Researcher: The target is a DUF600 family protein from Burkholderiales: MESKDVGISKEVGKYLYRIAPEDAKIILMIAVLSPEGDVGRFEFYSNNGVAEGTFSVSDADVKKLIDLLGEHQQFMVSNNQPAWTRCEFTVNVDSDKFSMELGYEGDMFKLGSLR

The starting design is a 69-residue minibinder: NPSITIKIDIDPQTNDIALSFDAERNPEVAARVEARLRARGLPVEREERDGEIVLKLRGVKEDVHALLP

The predicted pose of the binder on its target:
């Protein structure tokens, strides 16, 4: 039986793999989330081994990702952890590995790129 | 300097997890997490290299994210 937070992270990685450009080798999502887990600001990047670019997702995709990330955040809160408010999620397509980097000083209203 | 970061690397096929901490900025956090994992009986392997402290867990069945600061 896998842990709940690992299970949610796997679902995020699988979702990103499905919606990213077909030629992506590395997928990066930067998500800044409210402490309540109900609103977020997202940026998406892909690298195909030649060039890095941004890509766009649908409003439905954003809603799904907020649901998953909010569930993860609130699970951490339910275990007496602070609400993380920034997540950098990386999918390495060639190695089929995920990386999740959590921050606690995310700012949805930051001017410019989240990166 | 705004981002306090804990990096969590997941192998989704094996459930192997690596927790990485900045060795200069967060050594006390890494030590506390290691102590909590070991107190729970988890087989933690600690490495330090390239300015990082890395705590490795194999085939994780427990909610290790909930043990972070």
């Amino acid at each position: 039986m896998e842990s709940k937070d690992v299970g949610i992270s796997k679902e995020v990685g699988k979702y990103l793999y499905r919606i990213a450009p077909e030629d992506a080798k590395i997928i990066l999502m930067i998500a800044v989330l409210s402490p309540e887990g109900d609103v977020g600001r997202f940026e998406f990047y892909s690298n195909n081994g030649v060039a890095e670019g941004t890509f766009s997702v649908s409003d439905a995709d954003v809603k799904k990702l907020i649901d998953l990330l909010g569930e993860h955040q609130q699970f951490m809160v339910s275990n007496n952890q602070p609400a993380w408010t920034r997540c950098e999620f990386t999918v390495n397509v060639d190695s089929d590995k995920f990386s999740m980097e959590l921050g606690y000083e995310g700012d949805m209203f930051k001017l410019g790129s989240l990166r | 300097n705004p981002s306090i970061t804990i990096k969590i690397d997941i192998d989704p096929q094996t459930n192997d997890i690596a927790l990485s901490f900045d060795a200069e900025r967060n050594p006390e956090v890494a030590a506390r997490v290691e102590a909590r994992l070991r107190a729970r009986g988890l087989p933690v392997e600690r490495e330090e290299r390239d300015g990082e402290i890395v705590l490795k867990l194999r085939g994780v069945k427990e909610d290790v994210h909930a043990l972070l600061p």

What is the site like?

Modeller: It includes a target strand, Asp96 to Tyr104, with nearby helices and loops bearing Asp5, Lys10, Phe75 and Gln81. All structures and outcomes here are computed predictions about the interface, not measurements.

Researcher: With the starting binder as parent, what do Pro2Arg, Ser3Asp, Thr5Ile and Leu68Asn do?

Modeller: The variant is about level by the score. Neither design is placed reliably on the target, so these loop and first-strand mutations have no contacts to interpret.

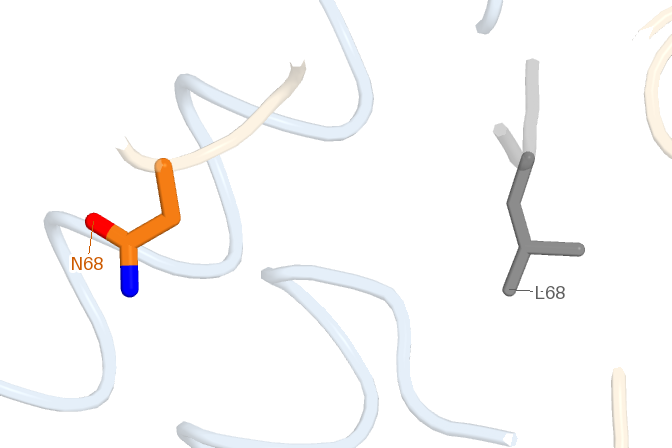
Leu68Asn, with the old binder overlaid on the new pose: old side chain gray, new orange, and no target residue (otherwise blue) near enough to draw. Only one of the repeated predictions is pictured each time, with dashes for its possible hydrogen bonds; the text goes by what most predictions agree on, which may be fewer bonds.

Researcher: And Ile6Phe with Asn15Glu?

Modeller: Binding is less likely, by the model. The first strand gains an aromatic ring and the second a negative charge, but the pose remains too uncertain to say why that hurts.

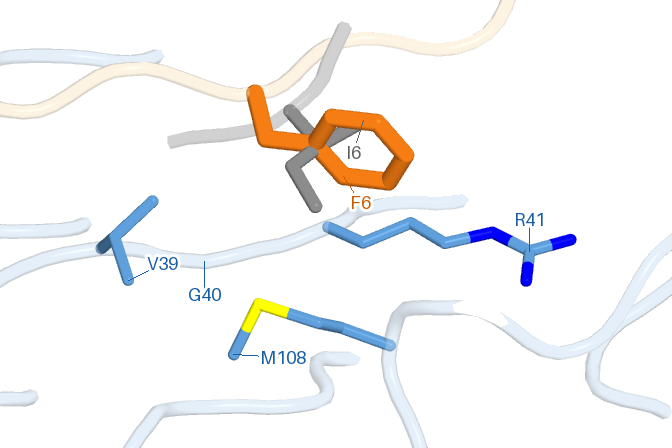
Ile6Phe, old binder overlaid on the new pose, near target Val39, Arg41 and Met108.

Researcher: What about Asp63Pro, in a loop?

Modeller: It is superior by the score and becomes the parent. The binder now has a credible pose, with Pro63 against target Ser3. Stiffening the loop or removing its charge may help in this background.

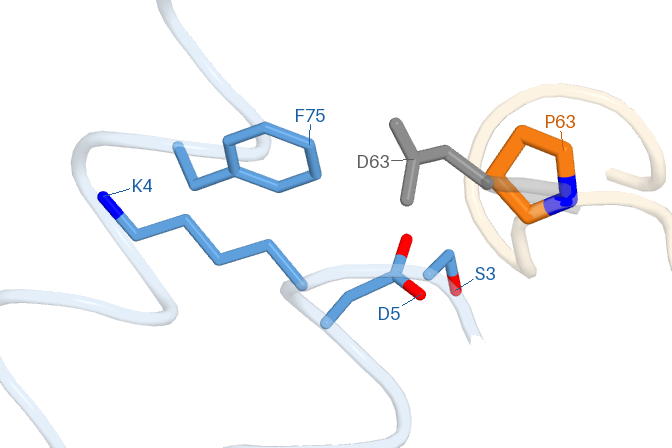
Asp63Pro with target Ser3, Lys4, Asp5 and Phe75.

Researcher: Asp9Met with Pro63Ala?

Modeller: This variant is predicted to bind more weakly. Binder Asp9 hydrogen-bonds to target Ser99, which methionine only grazes, and alanine loosens the contact with target Ser3. Either loss could outweigh the backbone hydrogen bonds gained elsewhere.

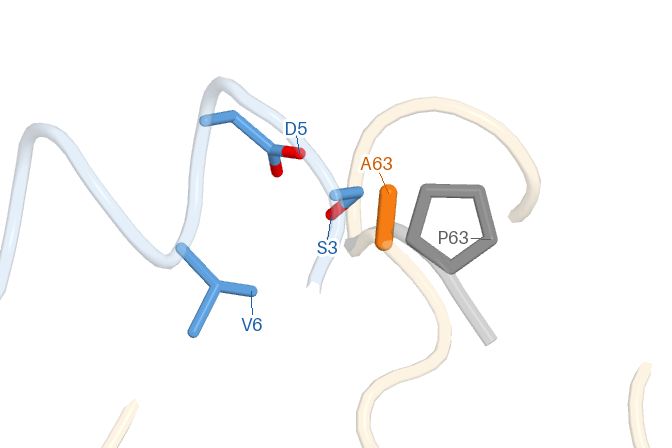
Pro63Ala with target Ser3, Asp5 and Val6.

Researcher: How do Thr5Asp and His65Phe fare?

Modeller: They are inferior by the score, and the pose becomes uncertain again. In the parent, Thr5 rests against target Glu101, while His65 makes a backbone hydrogen bond to target Asp5 and nestles against Phe75, Met76 and Asn79. Aspartate might repel Glu101, but neither mutation is isolated.

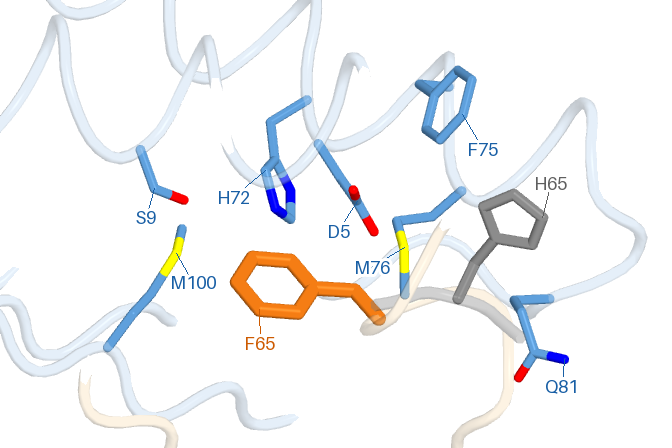
His65Phe with target Asp5, Phe75, Met76 and their neighbours.

Researcher: Gln13Lys alone?

Modeller: Predicted binding is about unchanged, so the parent stays. The loop glutamine hydrogen-bonds to target Asp96, whereas lysine hardly reaches it, despite the complementary charge.

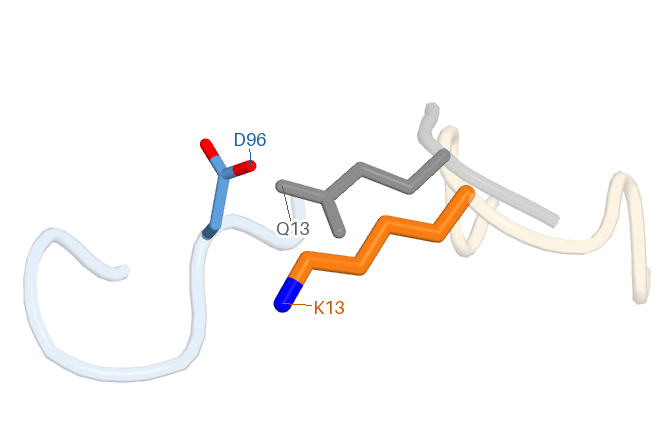
Gln13Lys with target Asp96.

Researcher: Lys7Arg with Ile17Val?

Modeller: The pair is predicted to bind more tightly, and both carry forward. Arginine lies against target Glu101 as lysine did, preserving a positive charge beside the acid. Val17, on the second strand, newly brushes target Val6, and binder His65 gains a hydrogen bond to target Asp5. Neither mutation can take sole credit.

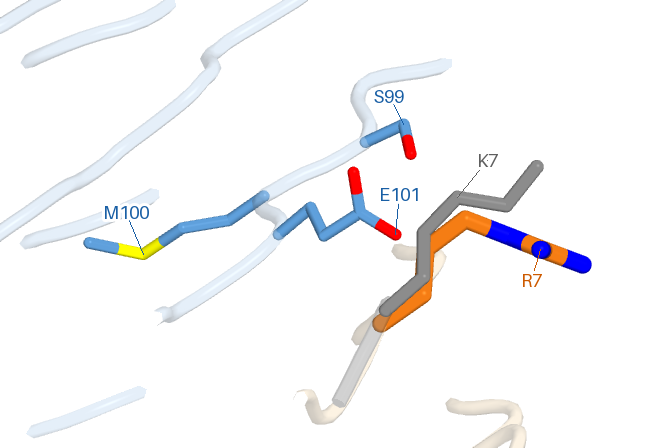
Lys7Arg with target Ser99, Met100 and Glu101.

Researcher: What of Val60Pro and Pro69Val, both in loops?

Modeller: By the model, this variant is more likely to bind, and it becomes the parent. The contacts do not explain why: both positions only skim the target before and after, and binder His65 loses that new hydrogen bond.

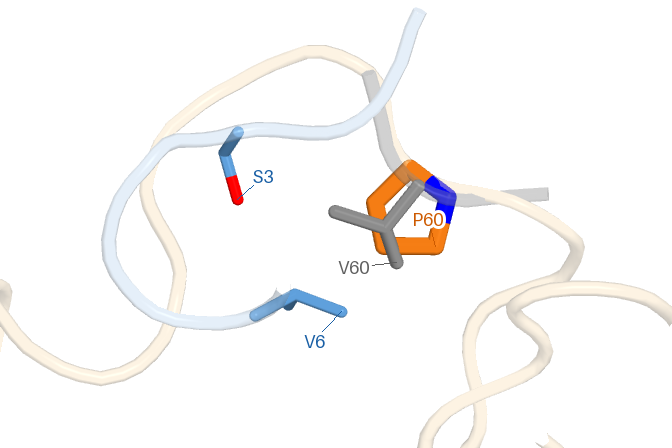
Val60Pro with target Ser3 and Val6.

Researcher: Ile6Val with Pro12Ile?

Modeller: That is far inferior by the score. The smaller valine keeps the backbone hydrogen bond with target Leu102 but stops packing against it. Binder Ile12 gains a backbone bond with target Asp96 while giving up proline's packing and backbone bond to target Lys10. Packing against target Tyr104, Lys97 and Phe75 also goes, suggesting a wider loosening.

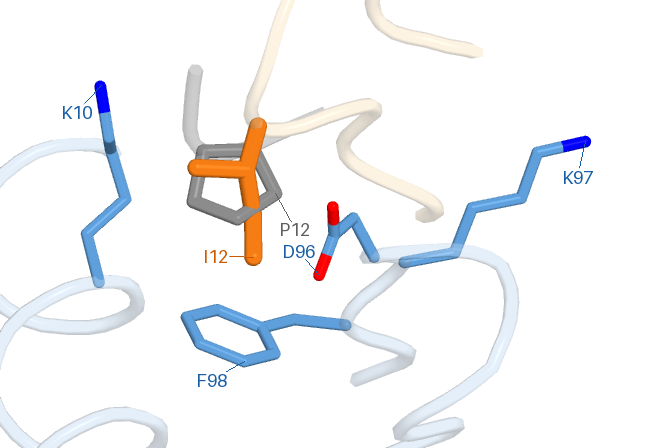
Pro12Ile with target Lys10, Asp96, Lys97 and Phe98.

Researcher: And Ile10Val?

Modeller: Weaker binding is predicted. This strand position stays backbone-paired with target Phe98, but its side chain now leans on Phe98 instead of target Val6. Isoleucine's extra carbon may provide the reach to that helix.

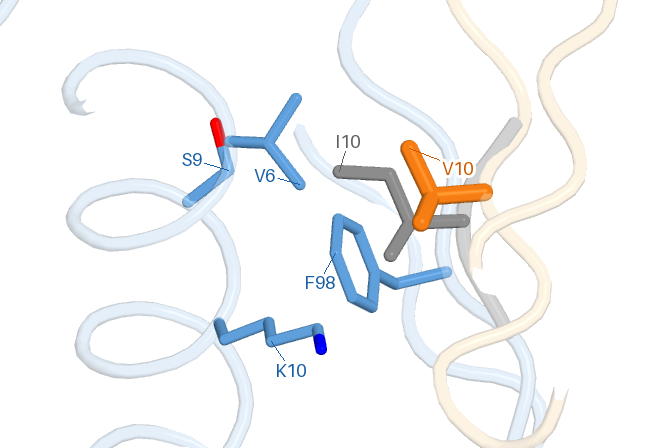
Ile10Val with target Val6, Ser9, Lys10 and Phe98.

Researcher: What about Ile4Leu, Ile6Val, Ile8His and Gln13Lys together?

Modeller: The variant is superior by the score, and all four enter the parent. Leu4 keeps the packing against target Tyr104 and adds a backbone hydrogen bond with it. His8 retains the backbone pairing with target Met100 and packing against Leu102, while its polar ring adds a hydrogen bond to the Met100 backbone, which isoleucine's side chain cannot do. These gains may offset Val6's lost packing on target Leu102 and Lys13's lost bond to target Asp96.

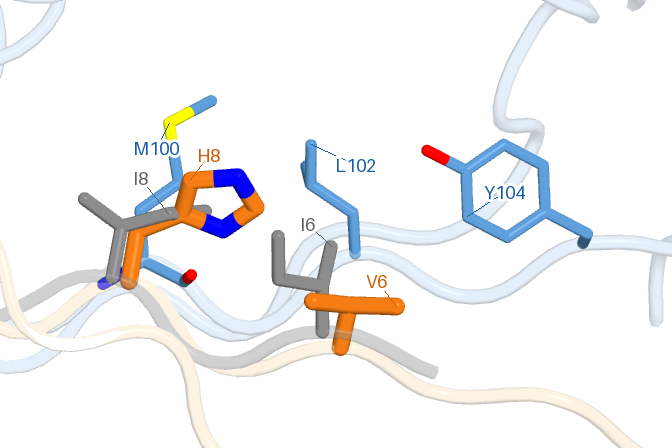
Ile8His and Ile6Val with target Met100, Leu102 and Tyr104.

Researcher: Leu4Ile, Val6Ile, His8Ile and Pro27Gly?

Modeller: Binding is predicted to be much weaker. Backbone pairing survives, but histidine's extra bond to target Met100 goes, and position 4 shifts to target Phe109 as Ile6 takes over at Tyr104. Position 27 has no stable target contact either way, though glycine might loosen its helix. The cause is not isolated.

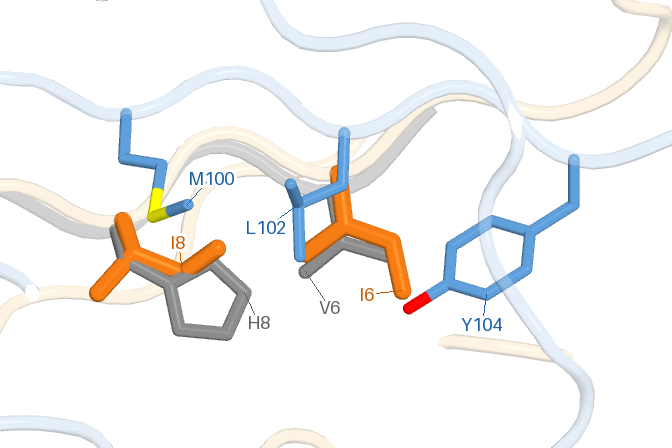
His8Ile and Val6Ile with target Met100, Leu102 and Tyr104.

Researcher: Leu67Phe by itself?

Modeller: It is far less likely to bind, by the model. Either loop residue only grazes target Gln81, yet binder Leu4 loses its backbone bond with target Tyr104. The bulkier ring may disturb the strand's end indirectly in this background.

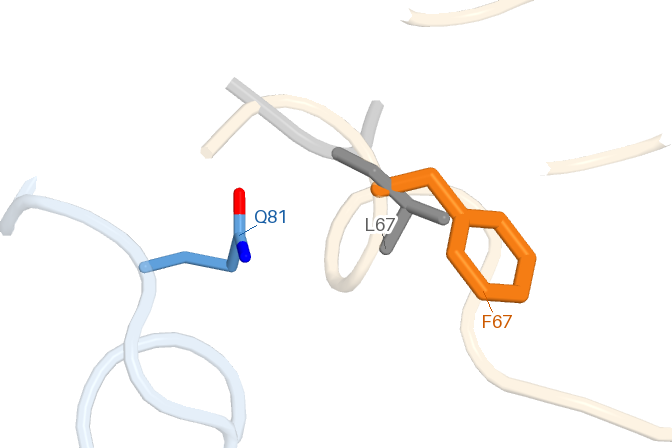
Leu67Phe with target Gln81.

Researcher: Val6Ile with Pro63Asp?

Modeller: The score is about the same, and the parent stays. Ile6 adds packing against target Tyr104, Asp63 gives up proline's contact with target Phe75, and binder Lys61 gains a backbone bond with target Ser3. These may cancel out. Proline at 63 appears dispensable in this combination.

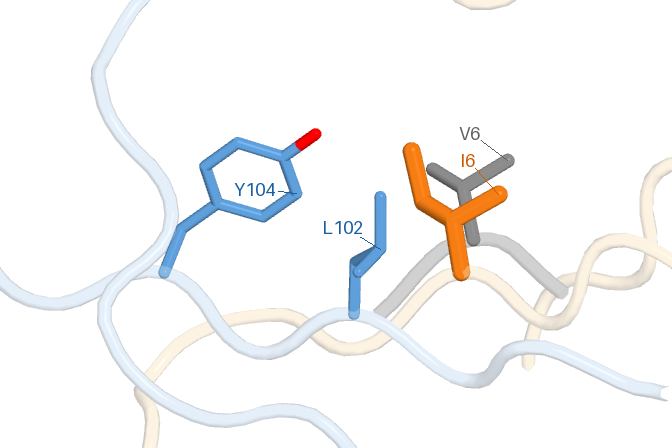
Val6Ile with target Leu102 and Tyr104.

Researcher: His8Ile, Pro12Ile, Phe21Tyr and Leu67Phe?

Modeller: By the model, this is about as likely to bind as the parent, which is retained. Ile8 lacks the extra bond to target Met100, and Ile12 again trades target Lys10 for backbone pairing with Asp96. Tyr21 makes no lasting contact, and Phe67 skims target Gln81. Binder Lys13 gains a salt bridge with target Asp96 as binder Asp11 loses one with target Lys97. Since Leu67Phe alone is so costly, something here seems to compensate.

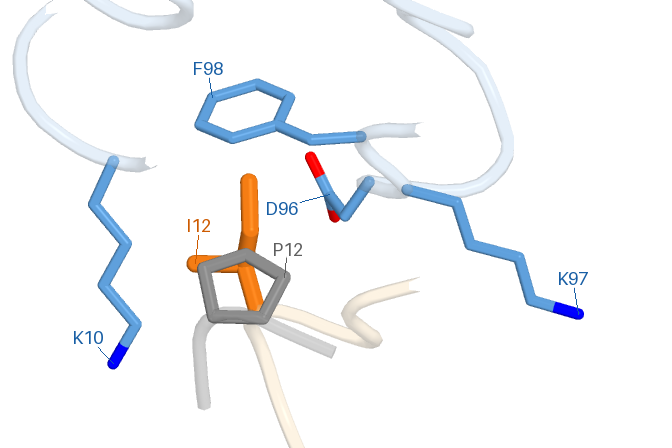
Pro12Ile with target Lys10, Asp96, Lys97 and Phe98.

Researcher: Asp11Tyr with Asn15Trp?

Modeller: The pair is greatly inferior by the score. Tyr11 still lies against target Lys97 but cannot form aspartate's salt bridge. Trp15 rests on target Glu2 in place of asparagine's hydrogen bond to target Lys10, and binder Pro12 loses its bond to that lysine too. Both lysines probably prefer the smaller polar partners.

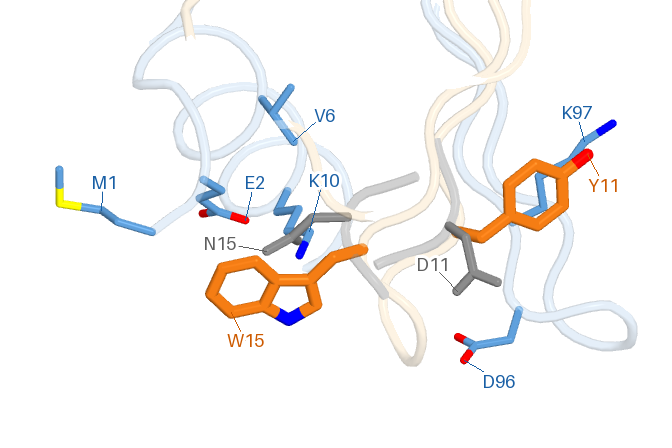
Asn15Trp and Asp11Tyr with target Glu2, Lys10, Lys97 and their neighbours.

Researcher: Which design is best overall?

Modeller: The one carrying Ile4Leu, Ile6Val, Lys7Arg, Ile8His, Gln13Lys, Ile17Val, Val60Pro, Asp63Pro and Pro69Val. It is far superior to the start by the score, with a confidently predicted interface: NPSLTVRHDIDPKTNDVALSFDAERNPEVAARVEARLRARGLPVEREERDGEIVLKLRGPKEPVHALLV

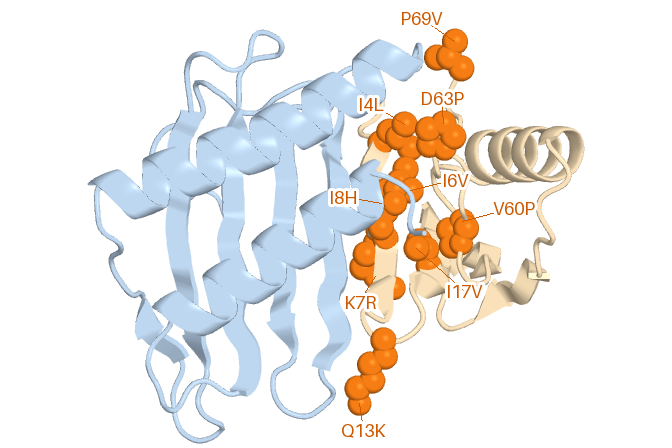
The final complex, target pale blue and binder pale orange, with side chains that differ from the start as orange spheres.

Researcher: So what does this target want from a binder?

Modeller: The predictions favor a strand whose positions 4, 6, 8 and 10 pair backbone to backbone with target Tyr104, Leu102, Met100 and Phe98. Leucine suits 4, valine or isoleucine fits 6, and isoleucine beats valine at 10. Histidine at 8 offers an extra hydrogen bond, though isoleucine is tolerated in one combination.

Polar partners complete the pattern: binder Thr5 and Arg7 beside target Glu101, Asp9 for target Ser99, Asp11 for target Lys97, and Asn15 with the Pro12 backbone for target Lys10. In the binder's tail, Pro63 meets target Phe75, His65 bonds to target Asp5, and the backbones of 68 and 69 hold target Gln81.

The predictions disfavor phenylalanine at 67 on its own. They also disfavor variants that replace the polar residues at 9, 11, 15 or 65 with hydrophobic or bulky aromatic ones, although that evidence comes from paired mutations.